Student: The target is a GAK system XXXCH domain-containing protein from Bilateria.

Target sequence: MSDAKDYITKREIPQLFECLMTGLMYHRPGDHVAYLQDCLEKIKAKGVSSVRWDLFLEAKRAKTPLPPVTPPRGSRPTSSRG

Starting nanobody, numbered sequentially along the chain: QVQLQESGGGLVQPGGSLRLSCTASESTSSFVNMGWYRQISGKERELVARIGMFMGYTDYSDSVKGRFTITRDNTKNTVYLQMNSLKRGDTAVYYCNAHLIRDRKEYEIWGQGTQVTVSS

Computed backbone of the complex, before any changes:
Amino acid sequence: MSDAKDYITKREIPQLFECLMTGLMYHRPGDHVAYLQDCLEKIKAKGVSSVRWDLFLEAKRAKTPLPPVTPPRGSRPTSSRG
Amino acid sequence: QVQLQESGGGLVQPGGSLRLSCTASESTSSFVNMGWYRQISGKERELVARIGMFMGYTDYSDSVKGRFTITRDNTKNTVYLQMNSLKRGDTAVYYCNAHLIRDRKEYEIWGQGTQVTVSS
């Protein structure tokens, strides 16, 4: 049992599946099998160590506006502290 | 609208421990990761730890490796940051962060922050 957990953890399997899942959720391809095959070929070409959760997201993507980062440390009434 | 609520900050002596919690206001089913950033006074906000919501991959900044541990409880929509062996340099506002996919867009969500002060 510990060998199976070690296999998963040591071989970057979590990183692999998280980037694939994120890509599927983002792109929602019509042919998910062909899409995943292409993703895996790209990962093979780059190396597994290049895998990041956002590997297959577009470089320019829409973002929801963030709430202002204004937690007051000194009870400032203005938003001039960031 | 999705909100993140932090708790667990406070004042602690060097060498002490704190546990931060961050709870999402709704199910984390569309979340792809959650984590913690911190802002040390006079510096830009920096990543501390992140955990993947699908497979549990963890990512830590070098300055906290071996001292901090991020974990999650999906049944409570919550992530935890166990901070051990705290140093004065860990003094910062700690912000919960999440990324989620909704409507073919990626969103980044921030909490309001919780103060951690390491002082003797």

Tutor: The structures and binding effects are all computed, and would need confirming by experiment.

Student: What do Tyr57Ser in CDR2 and Glu106Leu in CDR3 do?

Tutor: They are predicted to strengthen binding. Serine keeps tyrosine's packing on the target's Pro14 and Gln15, and adds backbone and side-chain hydrogen bonds to its Glu18. Leucine plausibly suits the target's hydrophobic Trp53 and Leu57 better than a charged glutamate, and also reaches Tyr26 and Arg61. Either mutation could be responsible, and this candidate becomes the template.

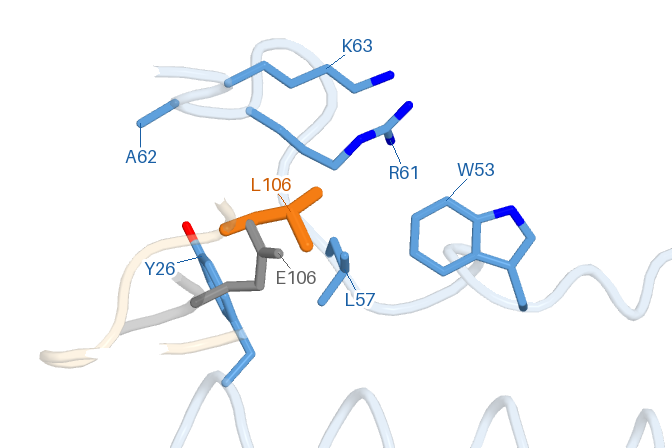
Glu106Leu near the target's Tyr26, Trp53, Leu57 and Arg61, with the old side chain gray, the new one orange and target residues blue. These views use one predicted model apiece and draw its polar contacts as dashes; a bond that most other predictions lack is treated as absent in the text.

Student: What about Gly52Leu with Phe54Leu, both in CDR2?

Tutor: Predicted affinity falls. Leu52 presses on the target's Glu18 and Trp53, where glycine only grazed Glu18. Leu54 keeps phenylalanine's packing on the target's Glu18 and Met21 and adds a backbone hydrogen bond to Glu18. But the binder shifts, and its Gly56 loses such a bond, so bulk at 52 may displace the loop.

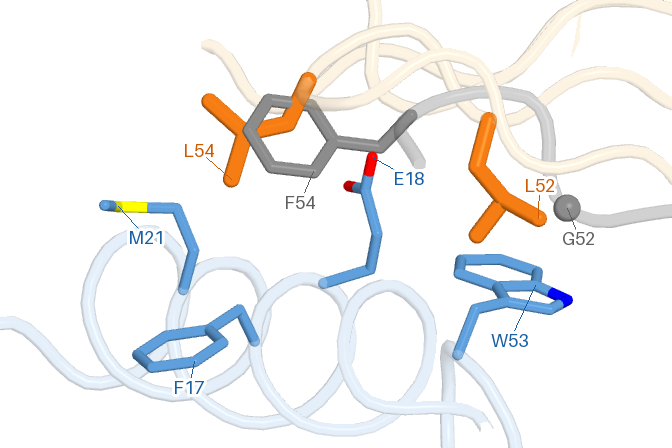
Gly52Leu and Phe54Leu beside the target's Phe17, Glu18, Met21 and Trp53.

Student: And Gly52Ser with Leu106Phe?

Tutor: The modelled interaction gets weaker. Ser52 rests against the target's Glu18, while the binder's Met55 and Gly56 lose their backbone hydrogen bonds to it. Phe106 keeps the target's Tyr26, Trp53 and Leu57 but loses Arg61. Even a small side chain at 52 may disturb CDR2, though the phenylalanine could share the blame.

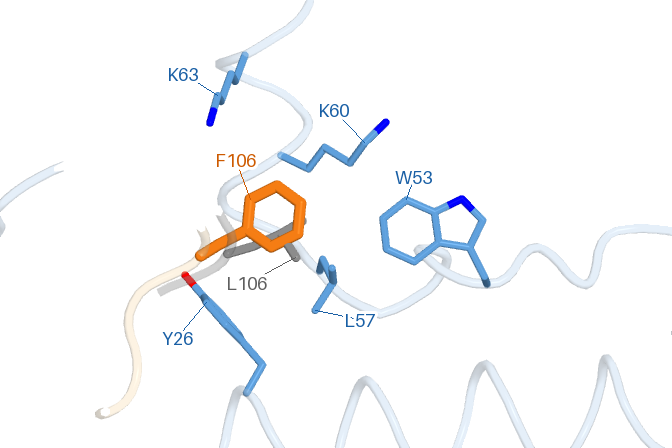
Leu106Phe near the target's Tyr26, Trp53 and Leu57, with the old binder overlaid on the new pose.

Student: How does Phe54Leu fare with Thr58Leu?

Tutor: This pair is predicted to stabilize the complex, and becomes the template. Leu54 trades packing on the target's Glu18 for a backbone hydrogen bond, and lies against Met21 and Met25, a natural setting for an aliphatic side chain. Leu58 makes a backbone hydrogen bond to the target's Gln15, which threonine only brushed, and the binder's Met53 gains one to Glu18. Since Phe54Leu also appears in a losing candidate, its partner mutation seems to matter.

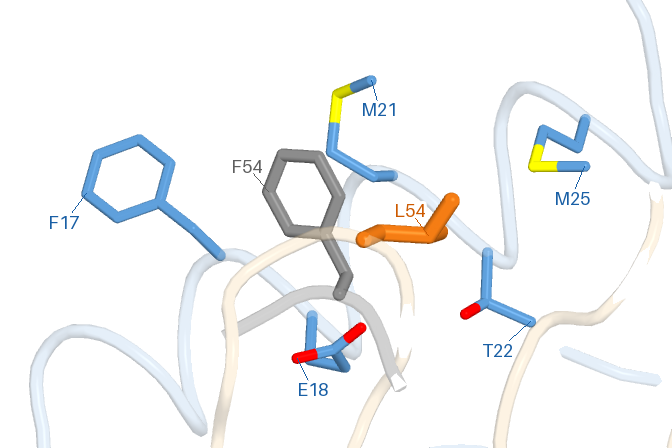
Phe54Leu among the target's Phe17, Glu18, Met21, Thr22 and Met25.

Student: What happens with Arg50Ile in CDR2 and Glu108Gly in CDR3?

Tutor: The candidate is less likely to bind, by the model. Arg50 lies against the target's Trp53, and the shorter isoleucine hardly reaches it. Gly108 gives up glutamate's faint contact with the target's Leu66. Arginine pairs well with aromatic rings, so losing it may be the cost.

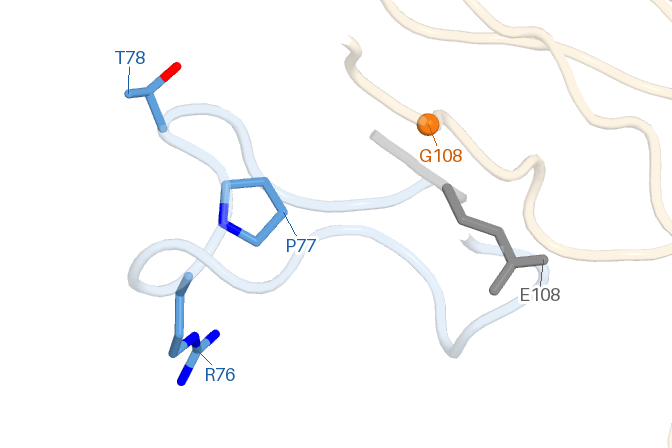
Glu108Gly with the target's Arg76, Pro77 and Thr78.

Student: Suppose we take Asn33Pro in CDR1 with Leu54Phe?

Tutor: Predicted affinity falls sharply. Pro33 sits on the target's Trp53, which asparagine only skimmed, and Phe54 keeps leucine's contacts while adding packing on Glu18. Yet the binder's Gly56 and Ser57 lose their backbone hydrogen bonds to that glutamate. The rigid proline or the larger ring may push CDR2 out of place.

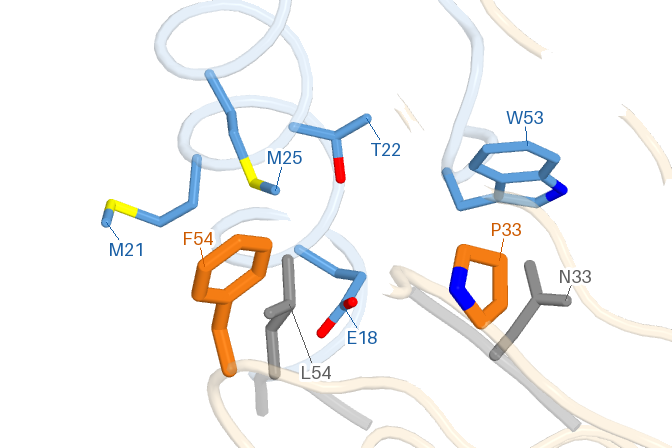
Asn33Pro and Leu54Phe near the target's Glu18, Met21, Met25 and Trp53.

Student: What of Ser57Tyr with Lys105Phe in CDR3?

Tutor: They are predicted to weaken binding. Tyrosine reaches the target's Trp53 but forfeits serine's hydrogen bonds to Glu18, and the binder's Gly56 loses its bond too. Residue 105 only skims the target's Tyr26 either way, so position 57 is the likelier cause.

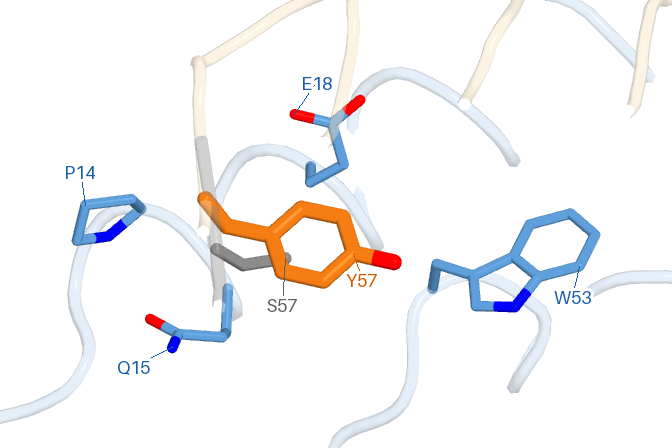
Ser57Tyr beside the target's Pro14, Gln15, Glu18 and Trp53.

Student: And Ser57Glu with Ile109Ser in CDR3?

Tutor: The model predicts a less stable complex. Glu57 keeps the backbone bond to the target's Glu18, but replaces serine's hydroxyl with a negative charge that probably repels it. The binder's Leu58 loses its bond to the target's Gln15, and Ser109 drops isoleucine's light touch on Leu66.

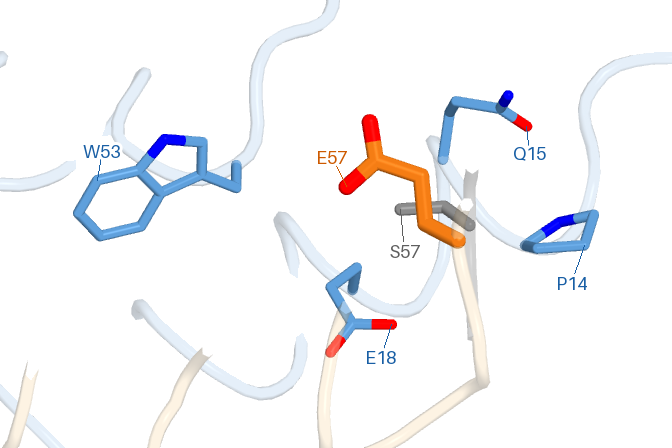
Ser57Glu near the target's Pro14, Gln15, Glu18 and Trp53.

Student: How about Met53Leu in CDR2 with Ser57Tyr?

Tutor: The modelled interaction weakens. Both positions lose their hydrogen bonds to the target's Glu18. Tyr57 again reaches the target's Trp53, while the binder's Arg50 comes off it and Leu58 lets go of Gln15. Aromatic packing here seems a poor trade for those bonds.

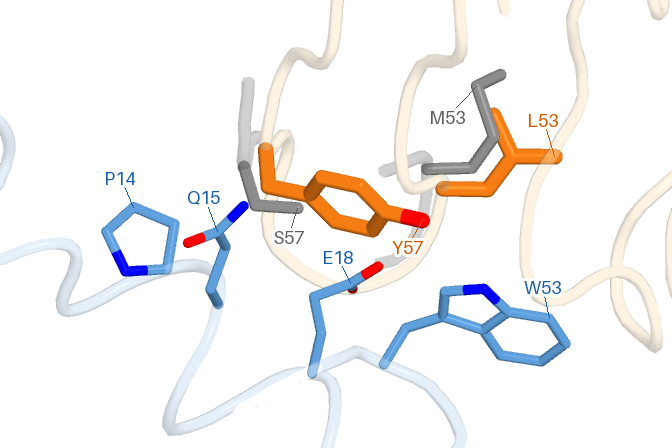
Met53Leu and Ser57Tyr with the target's Pro14, Gln15, Glu18 and Trp53.

Student: What do Arg104Lys and Tyr107His do in CDR3?

Tutor: Predicted affinity is essentially unchanged, so the template stays. Arg104 only grazes the target's Tyr26 and Arg28 here, whereas lysine lies against Arg28, bringing positive charges together. His107 loses tyrosine's packing on the target's Leu66. These contacts may count for little, or their effects may cancel.

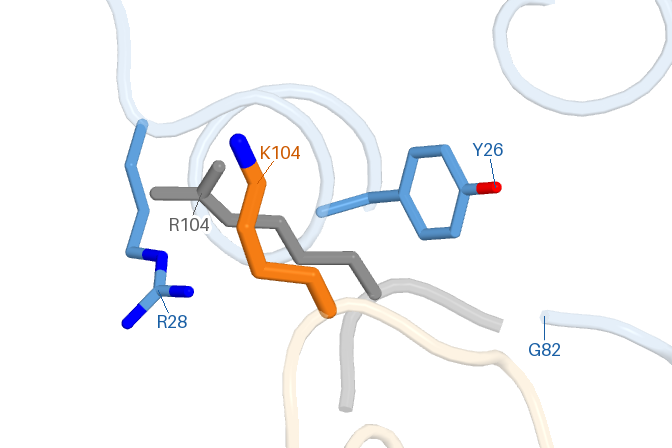
Arg104Lys near the target's Tyr26 and Arg28.

Student: And Arg50Tyr with Ile109Leu?

Tutor: By the model, this candidate is less likely to bind. Tyrosine packs against the target's Trp53 as arginine does, and Leu109 loses only a marginal contact with Leu66. The contacts don't explain the result.

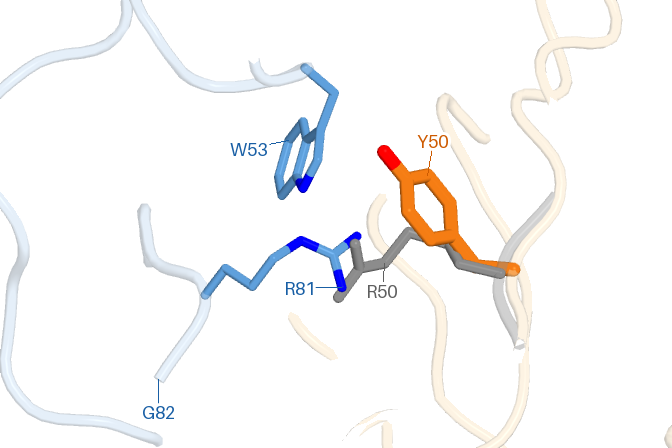
Arg50Tyr with the target's Trp53, Arg81 and Gly82.

Student: What comes of Asn33Pro with Ser57Trp?

Tutor: They are predicted to destabilize the complex greatly. Both new residues lean on the target's Trp53, and the binder's Arg50 loses it. Trp57 still hydrogen-bonds to the target's Glu18, but the backbone bonds from binder positions 53, 56 and 57 disappear. Crowding around Trp53 may pry the loop away.

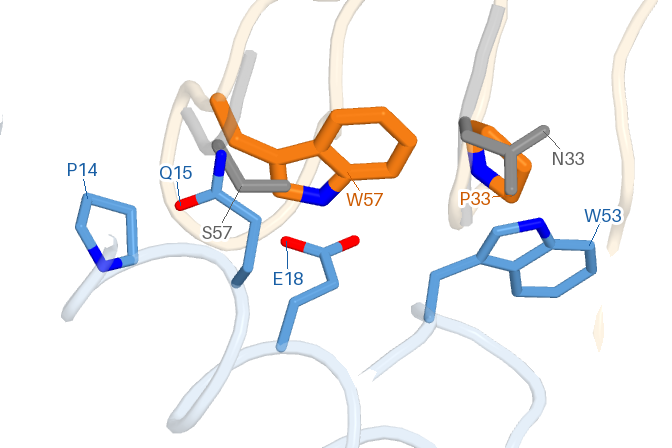
Asn33Pro and Ser57Trp near the target's Pro14, Gln15, Glu18 and Trp53.

Student: What about Phe31Met in CDR1 with Ser57Tyr?

Tutor: Predicted affinity drops. Neither residue at 31 makes lasting contact with the target. Tyr57 again exchanges hydrogen bonds to the target's Glu18 for contact with Trp53, and the binder's Met53 loses its Glu18 bond. Tyrosine loses alongside each different partner, which strengthens the case against it.

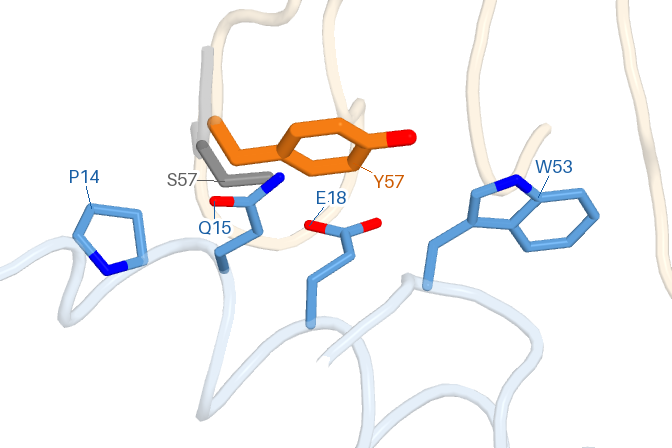
Ser57Tyr with the target's Pro14, Gln15, Glu18 and Trp53.

Student: And Asn33Pro with Gly56Val in CDR2?

Tutor: Binding is predicted to weaken. Pro33 meets the target's Glu18 and Trp53, while Val56 swaps glycine's backbone bond to Glu18 for packing on Pro14. The binder's Met53 takes over the target's Met21 and Met25 from Leu54, which also loses its Glu18 bond. The loop may need a backbone shape that glycine allows, though proline at 33 also accompanies lost bonds each time it appears.

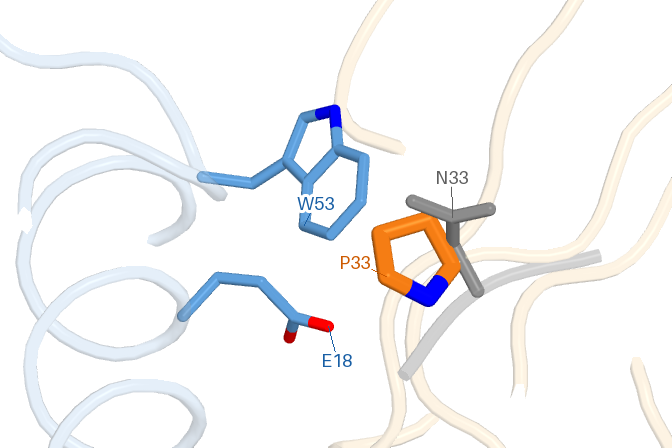
Asn33Pro beside the target's Glu18 and Trp53, with the old binder superimposed on the new pose.

Student: How do Met53Phe and Met55Ala in CDR2 fare?

Tutor: The modelled interaction gets stronger, and this candidate becomes the template. Both positions keep their backbone hydrogen bonds to the target's Glu18. Ala55 still touches the target's Phe17 and Glu18, but no longer Met21. Replacing flexible methionines might steady the loop, but the contacts show no clear reason for the gain.

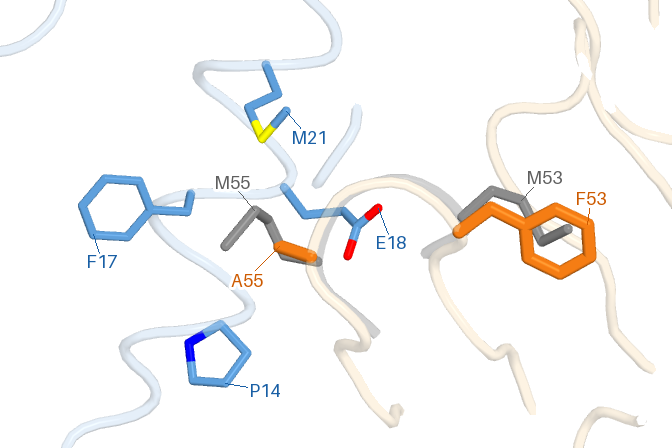
Met53Phe and Met55Ala near the target's Pro14, Phe17, Glu18 and Met21.

Student: What about Ser57Gly with Ile101Met in CDR3?

Tutor: These are predicted to destabilize the complex. Glycine keeps the backbone bond to the target's Glu18 but loses serine's side-chain bond and its packing on Pro14, Gln15 and Glu18. The binder's Phe53 loses its Glu18 bond too. Met101 covers the target's Met25 and Tyr26 as isoleucine does, suggesting that the fault lies at 57 and that smallness alone is not enough there.

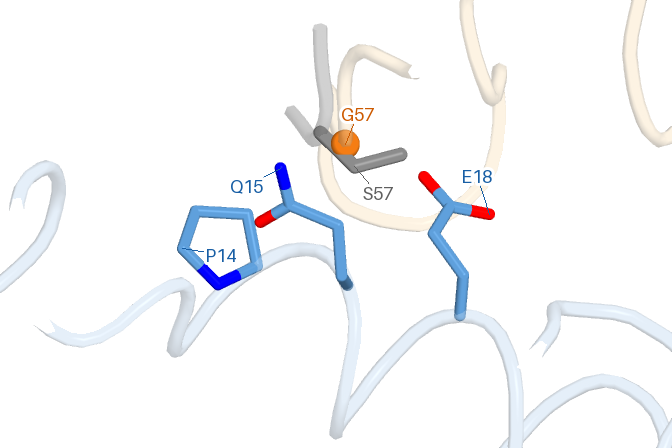
Ser57Gly beside the target's Pro14, Gln15 and Glu18.

Student: And Gly52Arg with Tyr107Trp?

Tutor: Predicted affinity falls. Arg52 forms a salt bridge with the target's Glu18, and Trp107 rests on Pro67, where tyrosine only brushed Pro72. However, the binder's Phe53 loses its backbone bond to Glu18, and Arg50 leaves the target's Trp53. As with leucine and serine, a side chain at 52 seems to unsettle the loop.

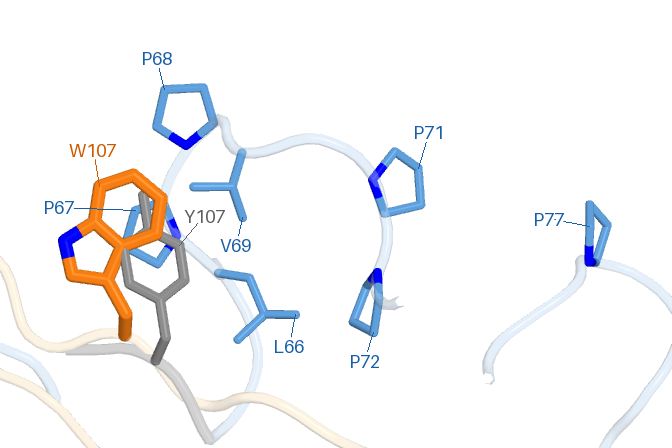
Tyr107Trp near the target's Leu66, Pro67 and Pro72.

Student: Which design is best overall?

Tutor: The template carrying Met53Phe, Phe54Leu, Met55Ala, Tyr57Ser, Thr58Leu and Glu106Leu. It is predicted to bind far more strongly than the starting nanobody, and its modelled interface is confident.

Its sequence is: QVQLQESGGGLVQPGGSLRLSCTASESTSSFVNMGWYRQISGKERELVARIGFLAGSLDYSDSVKGRFTITRDNTKNTVYLQMNSLKRGDTAVYYCNAHLIRDRKLYEIWGQGTQVTVSS

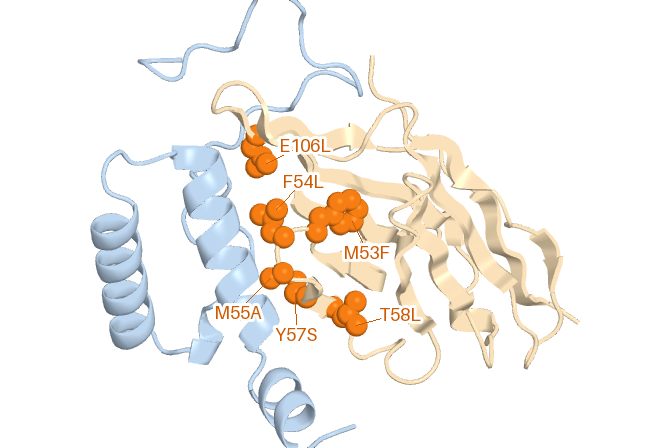
The whole final complex, with the target pale blue, the binder pale orange and side chains that differ from the start as orange spheres.

Student: So what does this target want from a binder?

Tutor: Mutations come in pairs and the pose moves each time, so single-residue preferences are inferences. Above all, the predictions favor a CDR2 whose backbone, from 53 to 57, hydrogen-bonds to the target's helical Glu18, with Leu58 bonding to Gln15. They favor glycine at binder positions 52 and 56, phenylalanine at 53 together with alanine at 55, and serine at 57, whose small hydroxyl side chain also bonds to Glu18.

Around that, they favor hydrophobic packing: binder Leu54 on the target's Met21, Thr22 and Met25, Val32 on Met25 and Trp53, Ile101 on Met25 and Tyr26, and Leu106 on Trp53 and Leu57. The binder's Arg50 and His99 also rest on the target's Trp53.

They disfavor proline at binder position 33, replacing Arg50, any side chain tried at 52, and an aromatic, acidic or absent side chain at 57. New packing, or even a salt bridge, tends not to pay in the model when it costs backbone hydrogen bonds to the target's Glu18.